Client: How does a binder grip a site where small nonpolar side chains and glycine-rich loops lie among polar and acidic groups? My target is a bacterial CatB-related O-acetyltransferase, and my binder is a nanobody.

Target sequence: MAGRDERKERDLAWLERNELRRVLPRYAIGRGSYGNPSVQFEDEGGVLVVGQFCSIAEGVQILLGGEHRADWVTTYPFNVRLRSAWGIAGHPRSKGDVVIGHDVWVGMDVVIMSGVTIGNGAVIGARAVVTRDVPAYGIVAGNPARLVRYRFEAETIARLQALAWWDWPDERIERFVPLMLSGDVAGFLRAAGG

Starting nanobody: DVQLVESGGGLVQAGGSLRLSCAASGFSVSKYDLYWGRQAPGKGREWVSGILGYDGATAYASSVKGRFTISRDNAKNTLYLQMNNLKPEDTALYYCARQRYSPGKSNYWGQGTQVTVSS

Backbone model:
């Protein structure tokens, strides 16, 4: 009993130190999300948005740019290497913002490329390389990441999306935690009015 | 800015049909999950139908299955709800909605369009 309580206290302290809003204060980040991802190429025009209650595991990298131009004659950064070319823009590029929705689980050592939107409730398998948008409640894995399956049937996904429990006040969330920490999604939707 | 504007509501006799439209702006309808909901007087909001952005899969509440069809036109950036064999119980304010990823903010929804089914 004491050992389990001590472990929970250490885990809680770690979550509090790694509250994502504290770790990445320059970006719009929702309540309850945690992690310490490496955000790279921040000066290349992309921004990061993260929703509420996301779990971002160790080793995650989020790239907001840094993309060499495979569609140009060369991929080499002559516009850095050669002072005479410093005025040439467009390399490297960003494909745009990275948007991570609500209730997303990003596994260990995942890489997220610029311009990607990850929908609410998605699961990103460990070591995946996310190069394309991930649908809400989709489970993706691999390099490049591909959809393995959905967490739930389409009707359930649509109802969870409309319910938007991640927007509830903390008191309501706490009341529903016993049901939310269960496999009874239909019961949760009925009880919550979804 | 994201906007959703519903139209096509009105008064119809039981057994009739209506087609609702939801004109979207500020985003592509093919990239997001979209939903129709409704609210009858004195009742809470009821989810009616949804369409998933990724693969276009559709889903319906049991009360409307077989009578309502959700669809979208990506070129017109518009979501539709075809409502057939309407019943007085279908009387409600109908609205379309899209999920929102921004923290602390509710889903996007329109102002709604009234559907009234007379017996």
């Amino acid at each position: 009993m004491a050992g389990r309580d001590e472990r929970k206290e250490r885990d809680l302290a770690w979550l509090e130190r790694n509250e994502l809003r504290r770790v990445l204060p320059r970006y719009a980040i929702g309540r309850g999300s945690y992690g310490n991802p490496s955000v790279q190429f921040e000066d290349e025009g992309g921004v990061l948005v993260v929703g509420q209650f996301c779990s971002i595991a160790e080793g995650v990298q989020i790239l907001l740019g840094g993309e060499h131009r495979a569609d140009w004659v060369t991929t080499y950064p002559f516009n850095v290497r050669l002072r005479s070319a410093w005025g040439i823009a467009g390399h490297p590029r960003s494909k745009g913002d990275v948007v991570i929705g609500h209730d997303v689980w990003v596994g260990m050592d995942v890489v997220i490329m610029s311009g990607v939107t990850i929908g609410n409730g998605a699961v990103i398998g460990a070591r995946a390389v996310v190069t394309r948008d991930v649908p809400a409640y989709g489970i993706v894995a691999g390099n490049p990441a591909r959809l393995v399956r959905y967490r739930f049937e389409a009707e359930t996904i649509a109802r969870l999306q409309a319910l938007a429990w991640w927007d509830w006040p903390d008191e309501r969330i706490e009341r529903f935690v016993p049901l939310m920490l269960s496999g009874d999604v239909a019961g949760f939707l009925r009880a919550a009015g979804g | 800015d994201v906007q959703l504007v519903e139209s096509g509501g009105g008064l119809v006799q039981a057994g009739g049909s209506l087609r609702l439209s939801c004109a979207a702006s500020g985003f592509s309808v093919s990239k997001y999950d979209l939903y129709w909901g409704r609210q009858a007087p004195g009742k809470g909001r009821e989810w009616v139908s949804g369409i998933l952005g990724y693969d276009g899969a559709t889903a319906y509440a049991s009360s409307v299955k077989g009578r309502f069809t959700i669809s979208r036109d990506n070129a017109k950036n518009t979501l539709y709800l075809q409502m057939n064999n309407l019943k007085p119980e279908d009387t409600a304010l109908y609205y379309c909605a899209r999920q929102r990823y921004s923290p602390g903010k509710s889903n996007y929804w329109g102002q709604g369009t009234q559907v009234t089914v007379s017996s």

Consultant: It has to cover the nonpolar surface without stranding polar groups away from water. All structures and binding outcomes here come from computation, not measurement. Numbering runs sequentially along each chain, with no antibody scheme. Each step is compared with the parent sequence, the best design up to that point.

Client: Ser106 in the binder's CDR3 only grazes target Asp167. Should I prioritize S106N when choosing which binders to make?

Consultant: No, deprioritize it; predicted binding falls. The variant has no reliable placement on the target, so contacts cannot explain the loss.

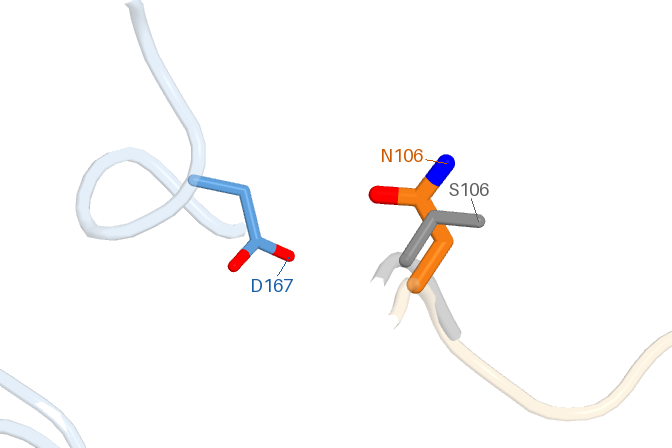
S106N beside target Asp167, with the old side chain gray, the new one orange and the target blue. The close-ups each come from a single predicted structure, whose polar contacts are dashed; a bond that most other predictions lack is treated as absent in the text.

Client: Gly53 in CDR2 has no lasting contact with the target. Which binds more tightly, the G53W variant or the parent sequence?

Consultant: The variant, by a wide predicted margin, so G53W carries forward. Trp53 lies against target Asp133 and Pro135. Its broad indole ring probably covers loop surface that glycine cannot reach.

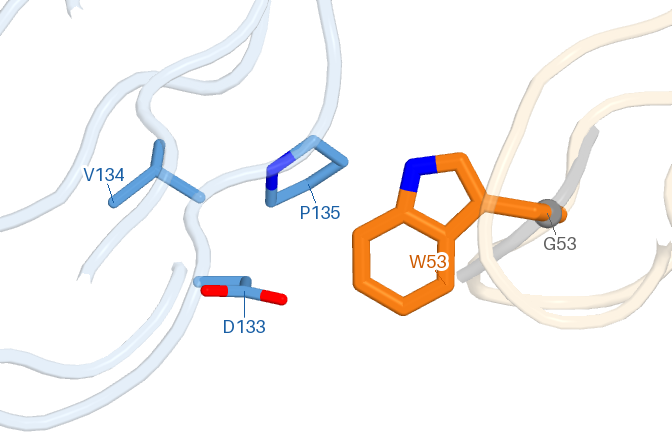
G53W with target Asp133, Val134 and Pro135.

Client: Its neighbor Tyr54 rests on target Pro135 and Leu147. Does Y54L make the binder less effective?

Consultant: Yes, far less effective in the prediction. No dependable bound arrangement emerges, so I can only suggest that branched leucine replaces a flat ring poorly.

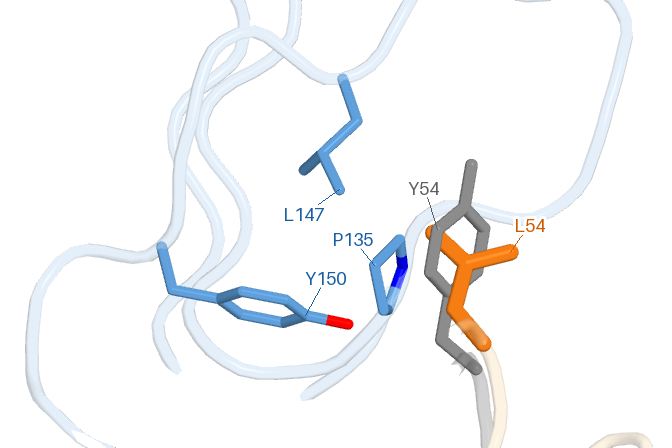
Y54L with target Pro135, Leu147 and Tyr150.

Client: Arg100 in CDR3 hydrogen-bonds through its backbone to target His102. Is binding stronger or weaker with R100S?

Consultant: Stronger, as modelled, and R100S joins the parent sequence. Ser100 keeps that backbone bond, so the contacts leave the gain unexplained. Perhaps a long, charged side chain is a burden where only the main chain is used.

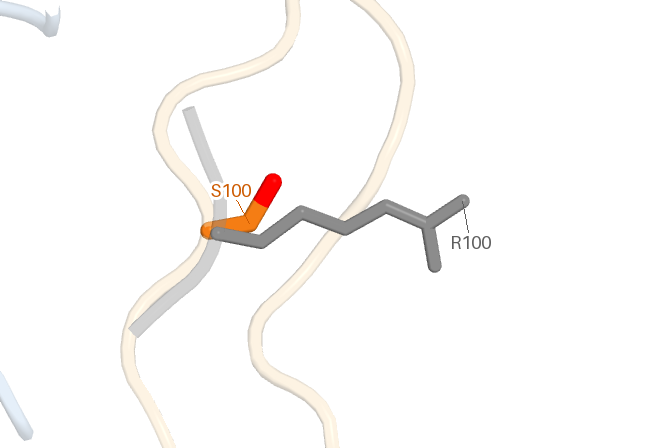
R100S, with no target residue near enough to be drawn.

Client: Leu52 in CDR2 nestles against target Tyr150, Ala154 and Ile157. Would L52N be expected to raise or lower binding?

Consultant: Lower it, most likely, and sharply. Asn52 merely brushes Tyr150. Although similar to leucine in size, its polar amide is presumably a poor match for this hydrophobic patch.

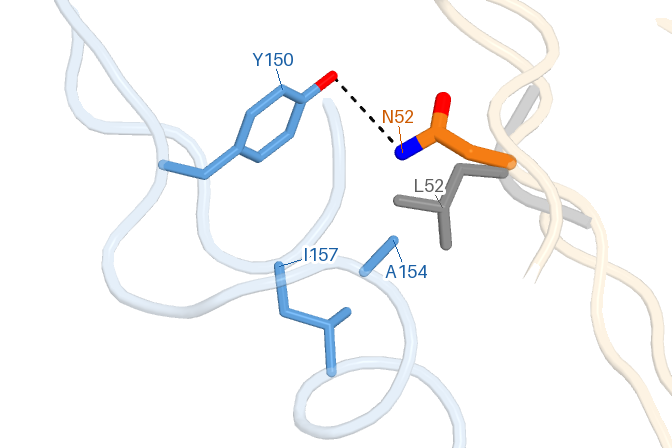
L52N with target Tyr150, Ala154 and Ile157.

Client: Asn107 in CDR3 hydrogen-bonds to the backbone of target Gln161. True or false: N107L weakens binding.

Consultant: True, predicted binding becomes much weaker. Leu107 only skims target Gln161 and Ala162. Binder Tyr35 shifts its packing from target Ala162 to Ala158 and Gln161, and hydrogen-bonds to the latter. That apparently cannot compensate for losing asparagine's bond, which a leucine side chain cannot form.

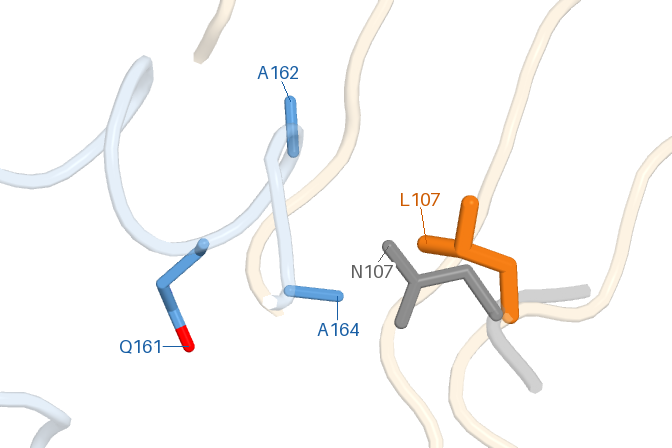
N107L with target Gln161, Ala162 and Ala164.

Client: Binder Trp53 covers target Asp133 and Pro135. Should I prioritize W53V?

Consultant: No, computed binding falls steeply. Val53 makes no stable contact, though binder Tyr54 gains packing against target Tyr150. Like glycine, valine seems too short to reach the loop, so being nonpolar is not enough.

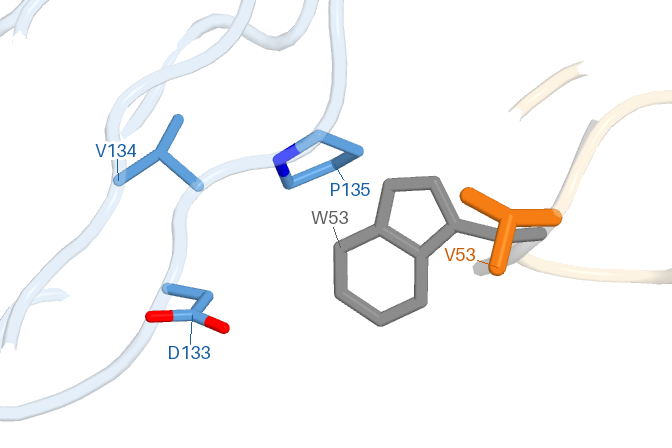
W53V with target Asp133, Val134 and Pro135.

Client: Lys31 in CDR1 lightly touches target Asp133. Which binds more tightly, the K31V variant or the parent sequence?

Consultant: The parent sequence is predicted to. Val31 has no persistent target contact, while binder Asp55 picks up packing against target Tyr150. The loss may reflect removing a positive charge near Asp133, since opposite charges attract even without close packing.

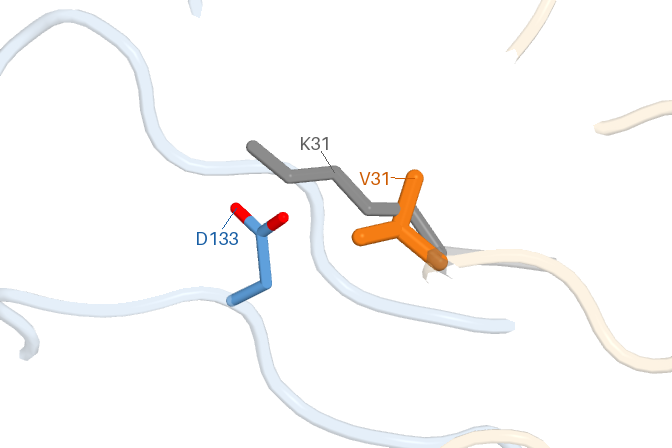
K31V with target Asp133.

Client: Binder Tyr54 still sits on target Pro135 and Leu147, but the parent sequence now includes R100S. Does Y54L make this binder less effective?

Consultant: Yes, it is predicted to be less effective. This time the contacts are readable: Leu54 retains Pro135 but loses Leu147. The aromatic ring probably spans both in a way leucine cannot.

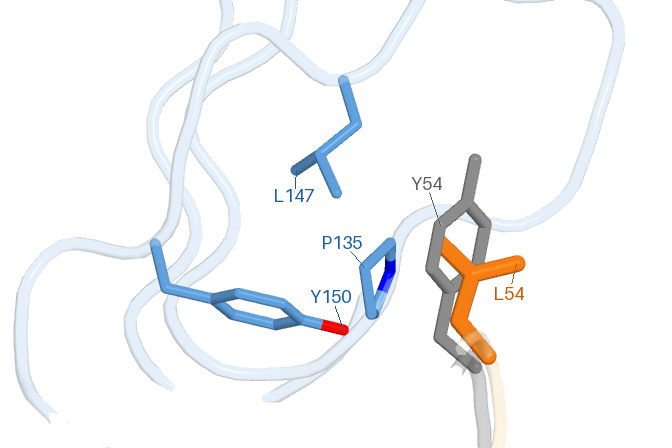
Y54L shown against target Pro135, Leu147 and Tyr150.

Client: Gln99 in CDR3 leans on target Gln161. Stronger or weaker with Q99A?

Consultant: Stronger in the prediction, so Q99A carries forward. Ala99 still meets Gln161, and binder Pro103 gains contact with target Val50. A methyl group may supply enough packing while giving CDR3 room to settle.

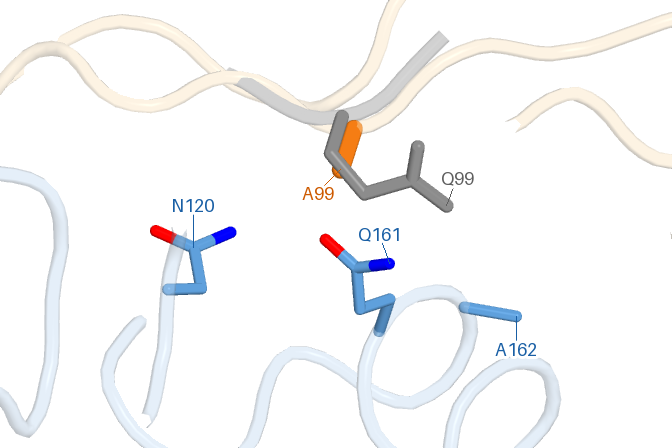
Q99A with target Asn120, Gln161 and Ala162.

Client: Take binder Tyr54 again, on target Pro135 and Leu147. Would Y54F be expected to raise or lower binding?

Consultant: Neither; it would likely leave binding about the same, and the parent sequence keeps tyrosine. Phe54 holds both contacts. Together with the leucine results, this suggests that the ring matters and the hydroxyl adds little.

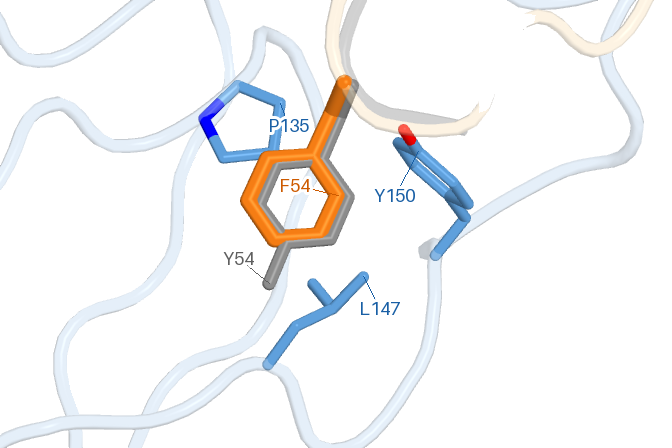
Y54F with target Pro135, Leu147 and Tyr150.

Client: Ser102 in CDR3 has glancing contact with target Val49 and His102. True or false: S102N weakens binding.

Consultant: False; modelled binding barely shifts, and serine stays. Asn102 touches the same residues just as lightly, so neither polar side chain seems to contribute much.

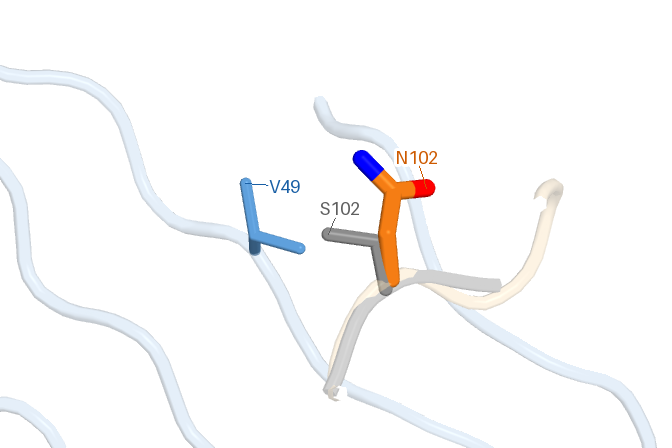
S102N with target Val49.

Client: Ala59 in CDR2 fits against Ala154 and Glu155 on a target helix. Should I prioritize A59R?

Consultant: No, deprioritize it; predicted binding falls. Arg59 forms a salt bridge with target Glu153 and keeps Ala154, but loses the Glu155 packing. The new charge pair may not repay the cost of dehydrating and immobilizing arginine.

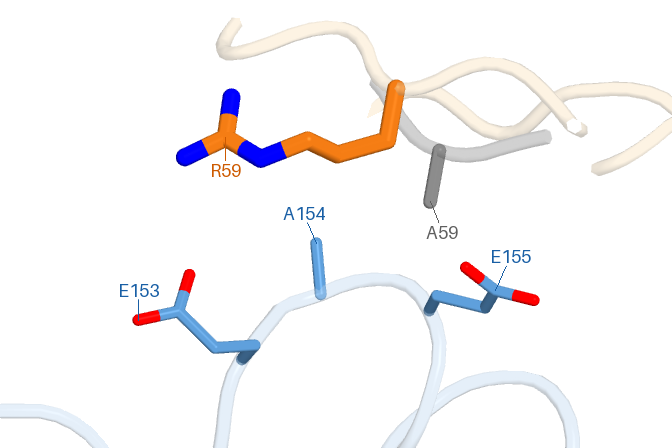
A59R with target Glu153, Ala154 and Glu155.

Client: Ala57, also in CDR2, just reaches target Ala154. Which binds more tightly, the A57V variant or the parent sequence?

Consultant: Neither; their predictions look equivalent, so alanine stays. Val57 remains at the fringe of Ala154, and binder Asp55 gains a hydrogen bond to target Tyr150 without evident benefit. There is probably spare room here.

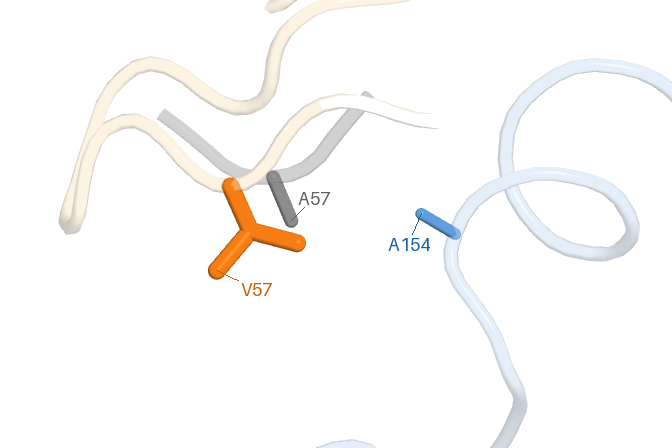
A57V with target Ala154.

Client: Pro103 in CDR3 presses against target Ala28, Ile29, Gly30 and Val50. Does P103Y make the binder less effective?

Consultant: Yes, less effective, as computed. Tyr103 keeps the loop contacts but trades Val50 for target Gln52. Proline's compact ring may fit better, and its restricted backbone may help hold CDR3 in shape.

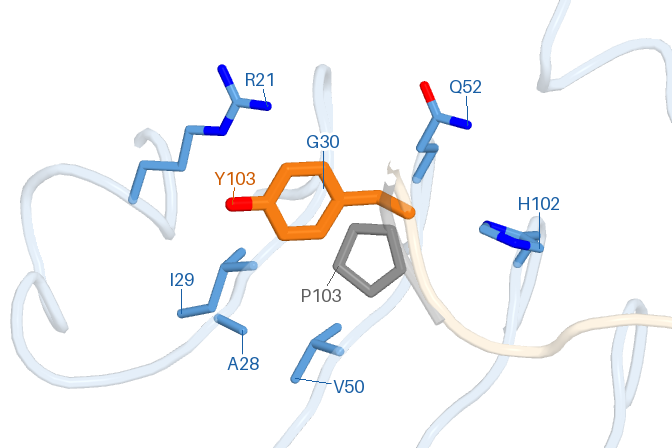
P103Y with nearby target residues, including Ala28, Ile29, Gly30, Val50 and Gln52.

Client: Binder Ser100 now makes backbone hydrogen bonds to target His102 and Asn120. Stronger or weaker with S100D?

Consultant: Much weaker, by prediction. Asp100 keeps the Asn120 bond but loses His102, and binder Pro103 loses target Val50. A carboxylate may be hard to accommodate here, disturbing the loop. Since serine also outranks arginine, small and neutral seems preferable.

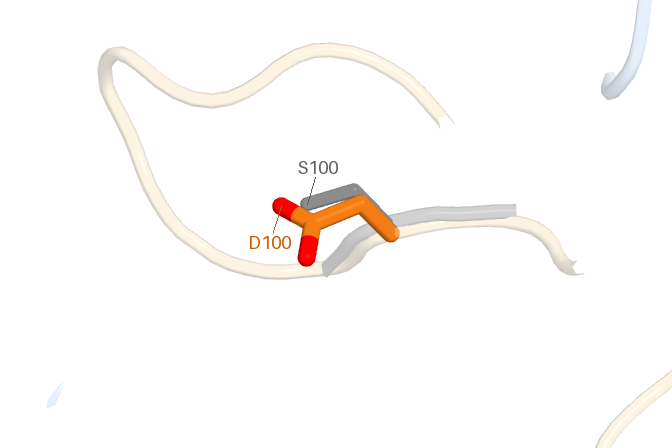
S100D, with no target residue close enough to appear.

Client: Which design ranks highest overall?

Consultant: The one combining G53W, R100S and Q99A: DVQLVESGGGLVQAGGSLRLSCAASGFSVSKYDLYWGRQAPGKGREWVSGILWYDGATAYASSVKGRFTISRDNAKNTLYLQMNNLKPEDTALYYCARASYSPGKSNYWGQGTQVTVSS

Its predicted binding is far better than the starting nanobody's, and its interface is modelled with confidence.

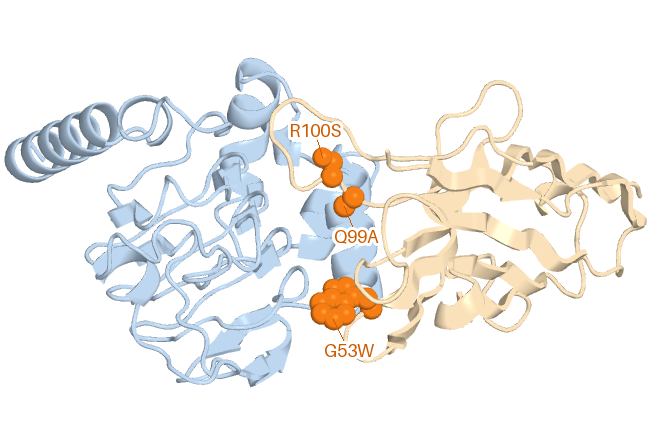
The whole final complex, with the target pale blue, the binder pale orange and the side chains changed by G53W, R100S and Q99A as orange spheres.

Client: So what does this target want from a binder?

Consultant: In CDR2, the predictions favor hydrophobic Leu52 against target Tyr150, Ala154 and Ile157, large Trp53 over target Asp133 and Pro135, and tyrosine or phenylalanine at 54 spanning target Pro135 and Leu147. Small Ala59 suits the helix.

In CDR3, they favor compact Ala99 and Ser100, Pro103 against the target loop around Ile29, and the Asn107 amide bonded to target Gln161's backbone. In CDR1, they favor positive Lys31, which forms a salt bridge with target Asp133 in the final model.

Other binder contacts are untested by mutation: Asp33 and Tyr35 at target Gln161, Trp47 along the helix, Lys65 paired with target Glu155, and Tyr101 across target Val99, Gly101, Thr117, Gly119 and Asn120.

Binder positions 57 and 102 tolerate the modest changes tried. The predictions argue against a polar amide at 52, smaller nonaromatic residues at 53 or 54, bulk at 59 or 103, charge at 100, asparagine at 106, and nonpolar replacements at 31 or 107.